# Reshaping an antibody against a helix-turn-helix protein

The target was a helix-turn-helix domain-containing protein from Pseudomonadota, or possibly one domain of it. The binding site ran from the end of a helix, through a short loop and onto neighboring strands.

Target sequence: MSMELMVKAMKTKVGNPLRKLVLIKLADNANDMGECWPSYQHIADQCEIGRSTVKVHIRELEKSGLLRREFRRKGELNQSNVFHLALEGGAAPALGGGAADTP

Starting antibody Fv: VH: EVKLQESGPGLVAPSQSLSITCTVSGFSLDDYFDNWVRQPPGKGLEWLGMIPQAGNLFYNSALKSRLSISKDNSKSQVFLKMNSLQTDDTARYYCARAEQLDSNRLMAYWGQGTSVTVSS VL: DIELTQSPASLAVSLGQRATISCRASKSLKWVTKNYLFWYQQKPGQPPKLLIYLASKRASGVPDRFWGSGSGTDFTLNIHPVEEEDAATYYCQHDFFFPLTFGAGTKLEIK

Folding the sequences together gives this model.
């Protein structure tokens, strides 16, 4: 569990509430290196959405650069996903908004 | 093959705003991530930010309050705006496209860059 | 932020000799089996050119006299044999966490 990554995930603009919930769940499971390995079914159960919906949001998180995914064979398991969260970046600004200094 | 070309104002007065357009020709077969990088004369490279194909944004935190990145997919253009320019913002500004390969972003395509001088 | 420290800042190498350039990261860049460290060549008046990705893999069109090695926090770029066209500045760059950062560069001169 990484409280720092969960705070960053909450602040990250992803444009979809369920996708943000999936990002937050991944951050909840992540270690200090941003690495976690929950199954898609575990994510689905915890986020109260379908497994296929989780797969869609995971793919969109990859396309947005927030997430990497690899396979790892471990012991008697054939393979499992390992995720890497890259949440050190800033939040996305609103479309059409120019940057303005705020006191 | 992907090609990028930057166009910008050349000379800008201090406290004014910078707008640079990156025009992309060709297409990427995989997910792509468009980056802005600058290089002051005689110095190293500084990453400014990234706009992935998905349209979300990442900024260098030191410059975030002054930066805005956007795109227009219909014109194949990526835009950089920077406010409150100072003389130390003088640099060559590059756009660069990274493509996804093996769960990494290969920043293989670079424009020639456009020179921006901030001078009173 | 992950800092990349390059050494030396410059070196001069005779044609046909070996150039070795070091990049050290303030945090490990290794995840699973991959090291998220990249090398670029930049000649005067040109944009950076990607040479090496994932620490050790050559980008398309890069001659095999360029090779990268290392893992975790310590990485090297090797050039052997050095040729006239290799006179350039070389940068390491990471893509492990945002922000992306570059090393300060190593200038290679040919004697």
């Amino acid at each position: 569990m990484s409280m720092e990554l969960m705070v960053k995930a909450m602040k990250t603009k992803v444009g979809n509430p369920l996708r943000k919930l999936v990002l937050i769940k991944l951050a909840d499971n992540a270690n200090d290196m941003g690495e976690c390995w929950p199954s898609y079914q575990h994510i689905a159960d915890q986020c109260e959405i379908g497994r296929s919906t989780v797969k869609v949001h995971i793919r969109e998180l990859e396309k947005s650069g927030l997430l990497r995914r690899e396979f790892r064979r471990k012991g008697e398991l054939n393979q499992s996903n390992v995720f890497h969260l890259a949440l050190e970046g800033g939040a996305a600004p609103a479309l059409g908004g120019g940057a303005a200094d705020t006191p | 093959e992907v090609k990028l070309q930057e166009s910008g104002p050349g000379l800008v007065a201090p406290s004014q705003s910078l707008s640079i357009t990156c025009t992309v020709s060709g297409f990427s077969l995989d997910d792509y991530f468009d980056n802005w990088v600058r290089q002051p004369p005689g110095k190293g490279l500084e990453w400014l930010g990234m706009i992935p194909q998905a349209g979300n944004l990442f900024y260098n935190s030191a410059l975030k309050s002054r930066l805005s990145i956007s795109k227009d997919n219909s014109k194949s253009q990526v835009f950089l705006k920077m406010n409150s320019l100072q003389t130390d913002d003088t640099a060559r500004y590059y756009c660069a496209r990274a493509e996804q390969l093996d769960s990494n972003r290969l920043m293989a395509y670079w424009g020639q860059g456009t020179s921006v001088t901030v001078s009173s | 932020d992950i800092e990349l420290t390059q050494s030396p800042a410059s070196l001069a190498v005779s044609l046909g000799q070996r150039a070795t350039i070091s990049c050290r990261a303030s945090k490990s860049l290794k995840w699973v089996t991959k090291n998220y460290l990249f090398w670029y060549q930049q000649k005067p008046g040109q944009p950076p050119k990607l040479l090496i990705y994932l620490a050790s893999k050559r980008a398309s069109g890069v001659p095999d006299r360029f090779w990268g090695s290392g893992s975790g926090t310590d990485f090297t770029l090797n050039i052997h044999p050095v040729e006239e066209e290799d006179a350039a500045t070389y940068y390491c760059q990471h893509d492990f966490f945002f922000p992306l950062t570059f090393g300060a560069g190593t200038k290679l001169e040919i004697k």

HC and LC mark the antibody's heavy and light chains, each numbered sequentially. Nothing was measured in a lab: both the structures and the effects of replacements were computed. Each variant was built on the current lead and compared with it.

## 1. LC Y36K and F96G

LC Y36K with F96G produced a large predicted loss. In the starting design, LC Y36 (CDR-L1) lay against target R68, while LC F96 (CDR-L3) covered target M33 and H84. Removing both rings and putting a positive charge near R68 may have undermined this patch, though the variant gave no reliable pose to inspect.

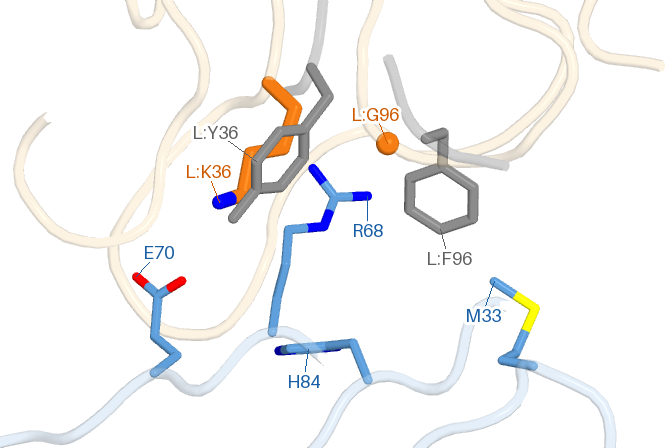
LC F96G and Y36K, with old side chains in gray, new ones in orange, and target M33, R68, E70 and H84 in blue. Each close-up shows one of several predicted models, with close polar atoms joined by dashes; the discussion ignores those that don't recur across predictions.

## 2. HC F33V and L57D

The pair HC F33V and L57D underperformed badly in silico, leaving the pose uncertain. HC F33 (CDR-H1) had only grazed target E62–G65, and HC L57 (CDR-H2) target G90–P93. Such faint contacts did not explain the drop.

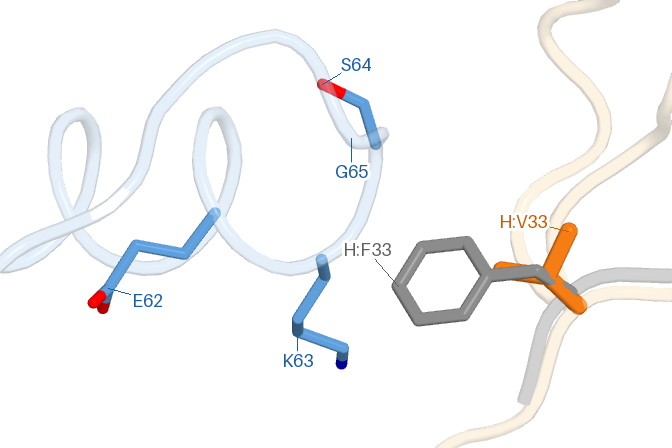
HC F33V near target E62–G65, with the variant overlaid on the earlier pose.

## 3. HC N56E and S103Y, LC W31E and F98G

Combining HC N56E and S103Y with LC W31E and F98G sharply reduced predicted binding, and no convincing pose emerged. LC W31 had spread across target E35, R68–E70 and V82–H84. Trading that broad ring for a negative charge among glutamates was a plausible cause. However, the variant also altered HC N56 and S103, both hydrogen-bonded to the target, and LC F98, which had rested on target A86 and G89.

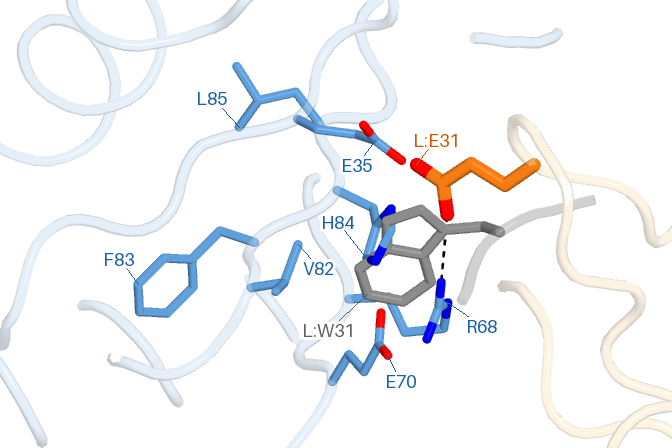
LC W31E beside target E35, R68, E70 and V82–L85.

## 4. HC F58W and A108D, LC F97P and P99R

HC F58W and A108D, together with LC F97P and P99R, gave a predicted gain and became the current lead. As the pose shifted, LC R99 formed a salt bridge with target E88, which proline had hardly reached. HC W58 packed against target A86 and E88, whereas phenylalanine had met L66. LC P97 kept contact with target H84 and hydrogen-bonded to R68 through its backbone, while HC D108 made no lasting contact. Better engagement of E88 probably helped, but no replacement was tested alone.

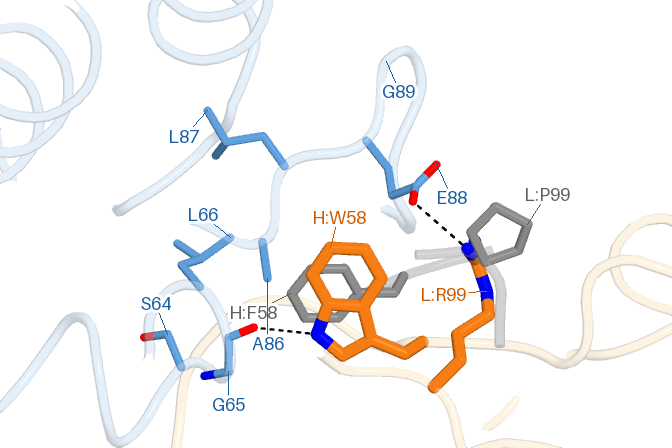
HC F58W and LC P99R near target S64–L66 and A86–G89.

## 5. HC S103W and LC Y36D

With HC S103W and LC Y36D, the modelled interaction got weaker. In CDR-H3, tryptophan exchanged serine's hydrogen bonds to target R68 and R69 for packing. LC D36 gained a salt bridge to R68 but gave up tyrosine's hydrogen bond to target E70. LC W31 also lost its hold on target E35, R69 and V82, suggesting that the shifted pose cost more than the new charge pair offered.

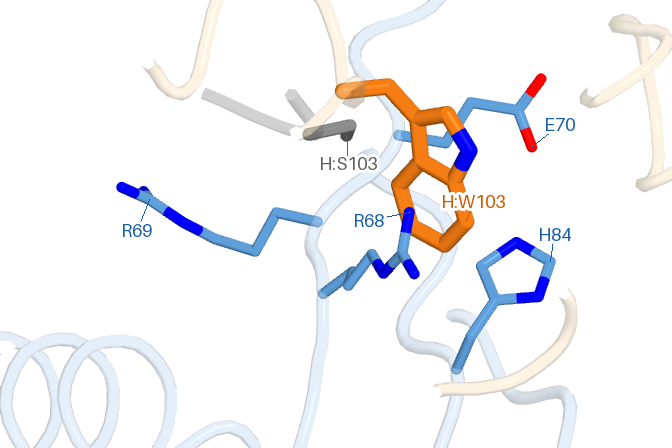
HC S103W against target R68–E70 and H84.

## 6. HC F33Y and LC F96Y

HC F33Y and LC F96Y left predicted binding essentially unchanged, so the current lead stayed. HC Y33 added hydrogen bonds to the backbone of target E62, K63 and G65. LC position 96 remained marginal with either ring, and LC P97 slipped off target H84. The extra hydrogen bonds brought no net benefit.

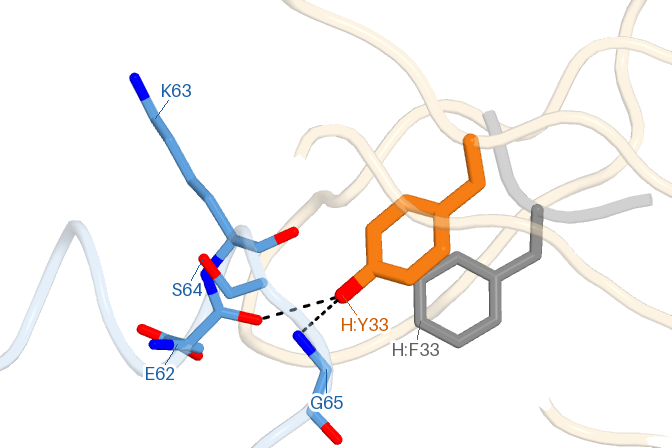
HC F33Y beside target E62–G65.

## 7. HC Q53F, G55Y and N56Y, LC D95E

HC Q53F, G55Y and N56Y plus LC D95E were computed to be about neutral and were not kept. The tyrosines extended CDR-H2 toward target T12–V14 and G90–A92, while HC F53 met target K63 as glutamine had. LC E95 preserved the salt bridge to target R68 but not the backbone hydrogen bond. This edge of the site apparently had room for aromatic rings without rewarding them overall.

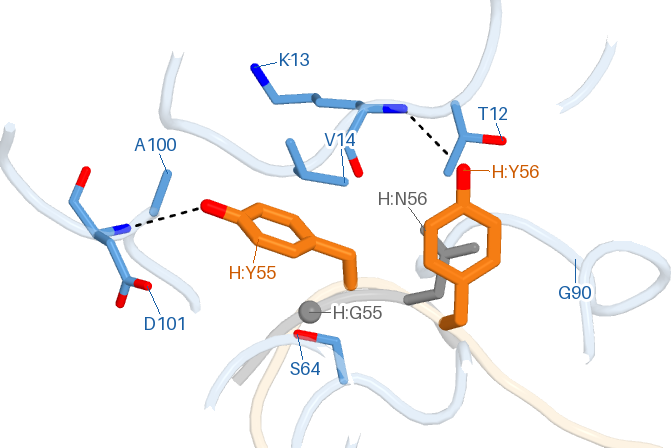
HC N56Y and G55Y near target T12–V14, S64 and G90.

## 8. HC L57V, S103R and R105Y, LC Y36V

The variant carrying HC L57V, S103R, R105Y and LC Y36V was computed to be strongly unfavorable, with no dependable pose. Valine could not reproduce LC Y36's hydrogen bond to target E70, and HC R103 may have crowded or repelled target R68. Removing HC R105's positive charge from beside R68 did not rescue the combination.

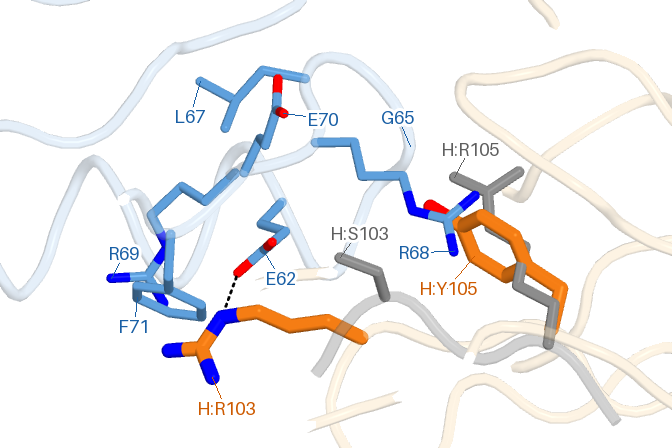
HC S103R and R105Y near target E62, G65 and L67–F71.

## 9. HC L57T and Q100D

HC L57T with Q100D outperformed the current lead in silico and replaced it. HC Q100 had only brushed target E62, whereas aspartate formed a salt bridge with R59 on the same helix. HC T57 let go of target A92, and in the shifted pose HC A54 and N56 made new hydrogen bonds to the backbone of target K63 and S64. Either the charge pair or the resettled CDR-H2 could have contributed.

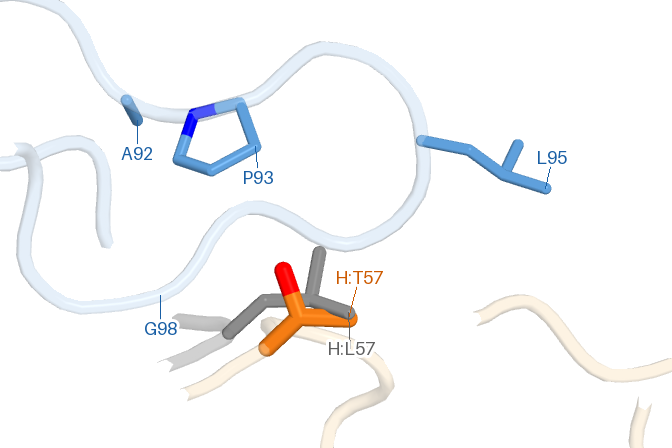
HC L57T near target A92, P93, L95 and G98.

## 10. HC F33Y and T57L, LC K34R

A predicted loss followed HC F33Y and T57L with LC K34R. HC Y33 again bonded to the target backbone, LC R34 added a backbone hydrogen bond to target E70, and HC L57 found no stable partner. Meanwhile the pose moved, and HC N56 and W58 lost their hydrogen bonds to target S64, which may have outweighed the additions.

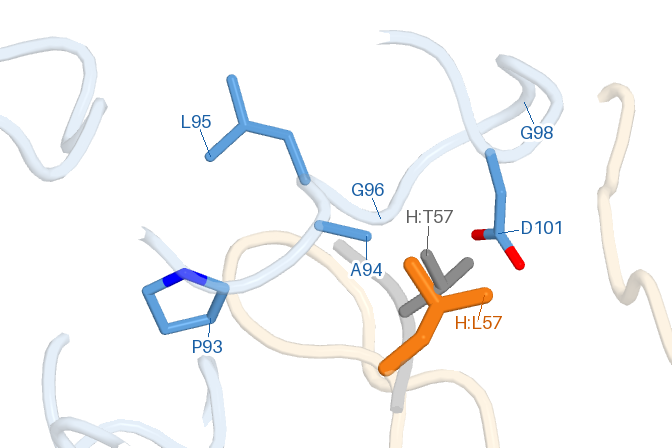
HC T57L near target P93–G96 and G98.

## 11. HC S103G and LC F98T

Predicted binding improved with HC S103G and LC F98T, and both were carried forward. HC G103 largely withdrew from target R68, giving up a hydrogen bond. LC F98 had packed on target A86 and E88, but threonine hydrogen-bonded to the backbone of G65, and LC P97 picked up the A86 contact. Smaller side chains may have let the loops settle more comfortably.

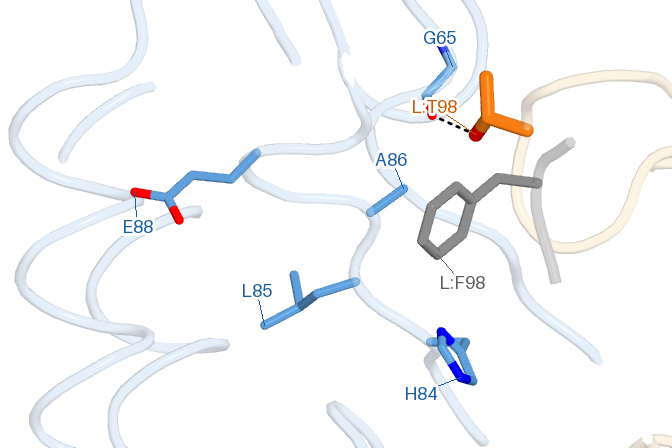
LC F98T among target G65, H84–A86 and E88.

## 12. HC F33T and N56F, LC Y36V and P97I

The modelled interaction became far weaker with HC F33T and N56F alongside LC Y36V and P97I. No trustworthy pose remained. HC F33 and N56 had held target G65 and S64, while LC Y36 and P97 had flanked target R68. Disturbing both regions was probably too much, and every variant replacing LC Y36 had now underperformed.

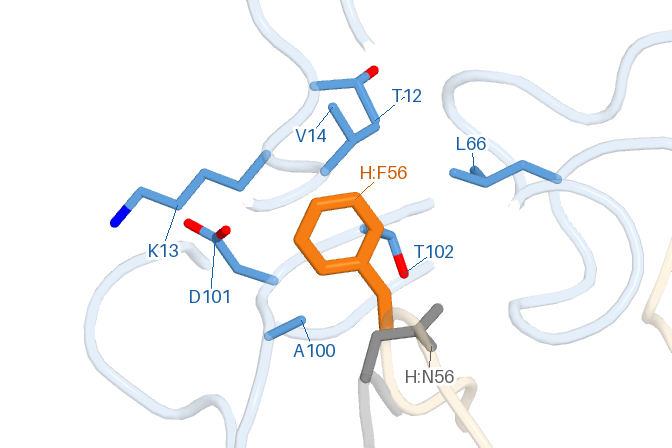
HC N56F near target T12–V14 and L66, with the variant overlaid on the earlier pose.

## 13. HC F33L, P52N and A54N

HC F33L, P52N and A54N were computed to be favorable and formed the next lead. HC N52 kept proline's packing on target S64 and added a hydrogen bond to its backbone, while HC L33 moved from target G65 to S64. HC N54 left that helix end for target K13 and V14, and HC N56 bonded to the K13 backbone. Compact amides seemed to suit these exposed backbone groups, although the pose shifted too.

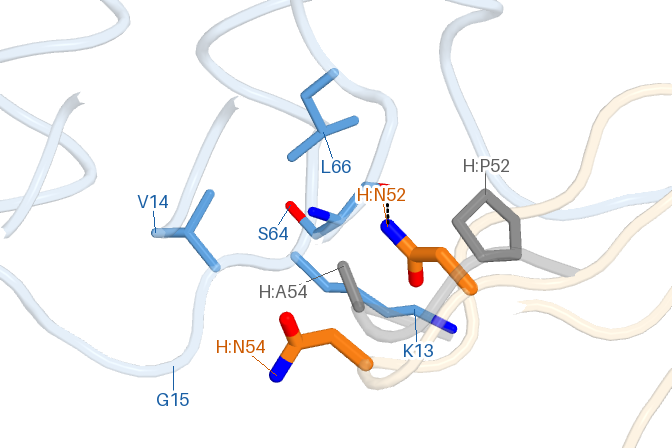
HC A54N and P52N near target K13–G15, S64 and L66, with the old antibody overlaid on the new pose.

## 14. HC Q53N and D100V

HC Q53N with D100V made no appreciable difference in silico, and the current lead was retained. HC N53 hydrogen-bonded to target S64 instead of the K63 backbone. HC V100 surrendered the salt bridge to target R59 but packed against E62 and K63. That bridge therefore looked dispensable here, perhaps offset by new contacts such as HC N54's bond to S64.

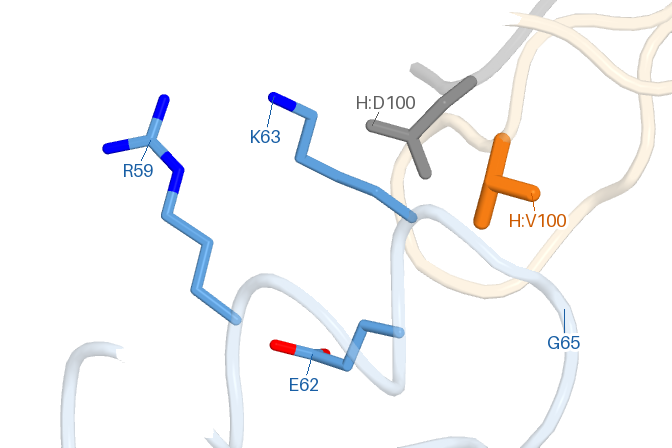
HC D100V beside target R59, E62, K63 and G65.

## 15. HC L33I, N52P and G103R, LC W31F

HC L33I, N52P and G103R with LC W31F caused a steep predicted loss. The antibody adopted a different pose, with HC I33 and P52 on target F71 instead of S64, and HC R103 reaching target R68, E70 and H84. LC F31 lacked the ring NH that tryptophan could offer target E35, and it moved toward L67 and A86. Losing anchors on both sides of the site may have driven the rearrangement.

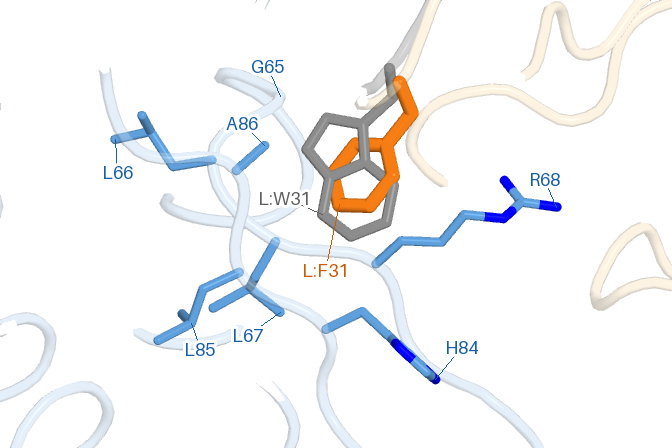
LC W31F near target G65–R68 and H84–A86, with the old antibody overlaid on the new pose.

## What this target wanted

Variant 13 was the best design, far outperforming the start in silico with a confidently modelled interface. It carried HC F33L, P52N, A54N, L57T, F58W, Q100D, S103G and A108D, plus LC F97P, F98T and P99R.

Final sequence: VH: EVKLQESGPGLVAPSQSLSITCTVSGFSLDDYLDNWVRQPPGKGLEWLGMINQNGNTWYNSALKSRLSISKDNSKSQVFLKMNSLQTDDTARYYCARAEDLDGNRLMDYWGQGTSVTVSS VL: DIELTQSPASLAVSLGQRATISCRASKSLKWVTKNYLFWYQQKPGQPPKLLIYLASKRASGVPDRFWGSGSGTDFTLNIHPVEEEDAATYYCQHDFPTRLTFGAGTKLEIK

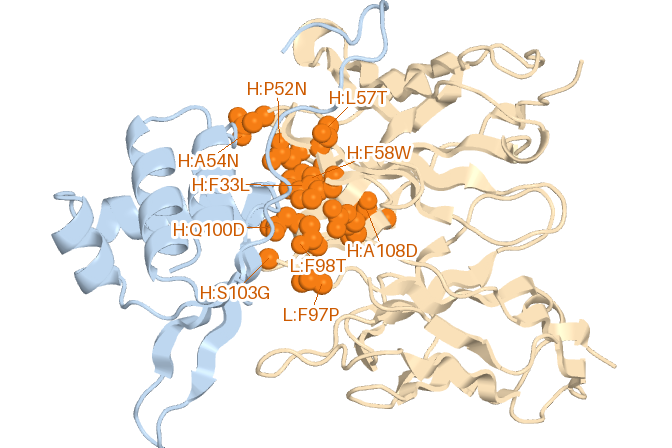
The final complex, with the target in pale blue, the antibody in pale orange and changed side chains as orange spheres.

Because replacements came in groups, the lessons for individual positions remained inferences. On the target's strands, the predictions favored a broad tryptophan at LC 31 over V82–H84, tyrosine at LC 36 against R68 and E70, and an acidic side chain at LC 95 for R68. Near target A86 and E88, they favored tryptophan at HC 58 together with proline, threonine and arginine at LC 97–99.

Around target K13, K63 and S64, the predictions favored amides in CDR-H2, with leucine at HC 33. Aspartate at HC 100 complemented target R59, though valine was tolerated. They argued against bulky residues at HC 103, replacing LC W31 or Y36, and adding contacts at the expense of those already holding the pose.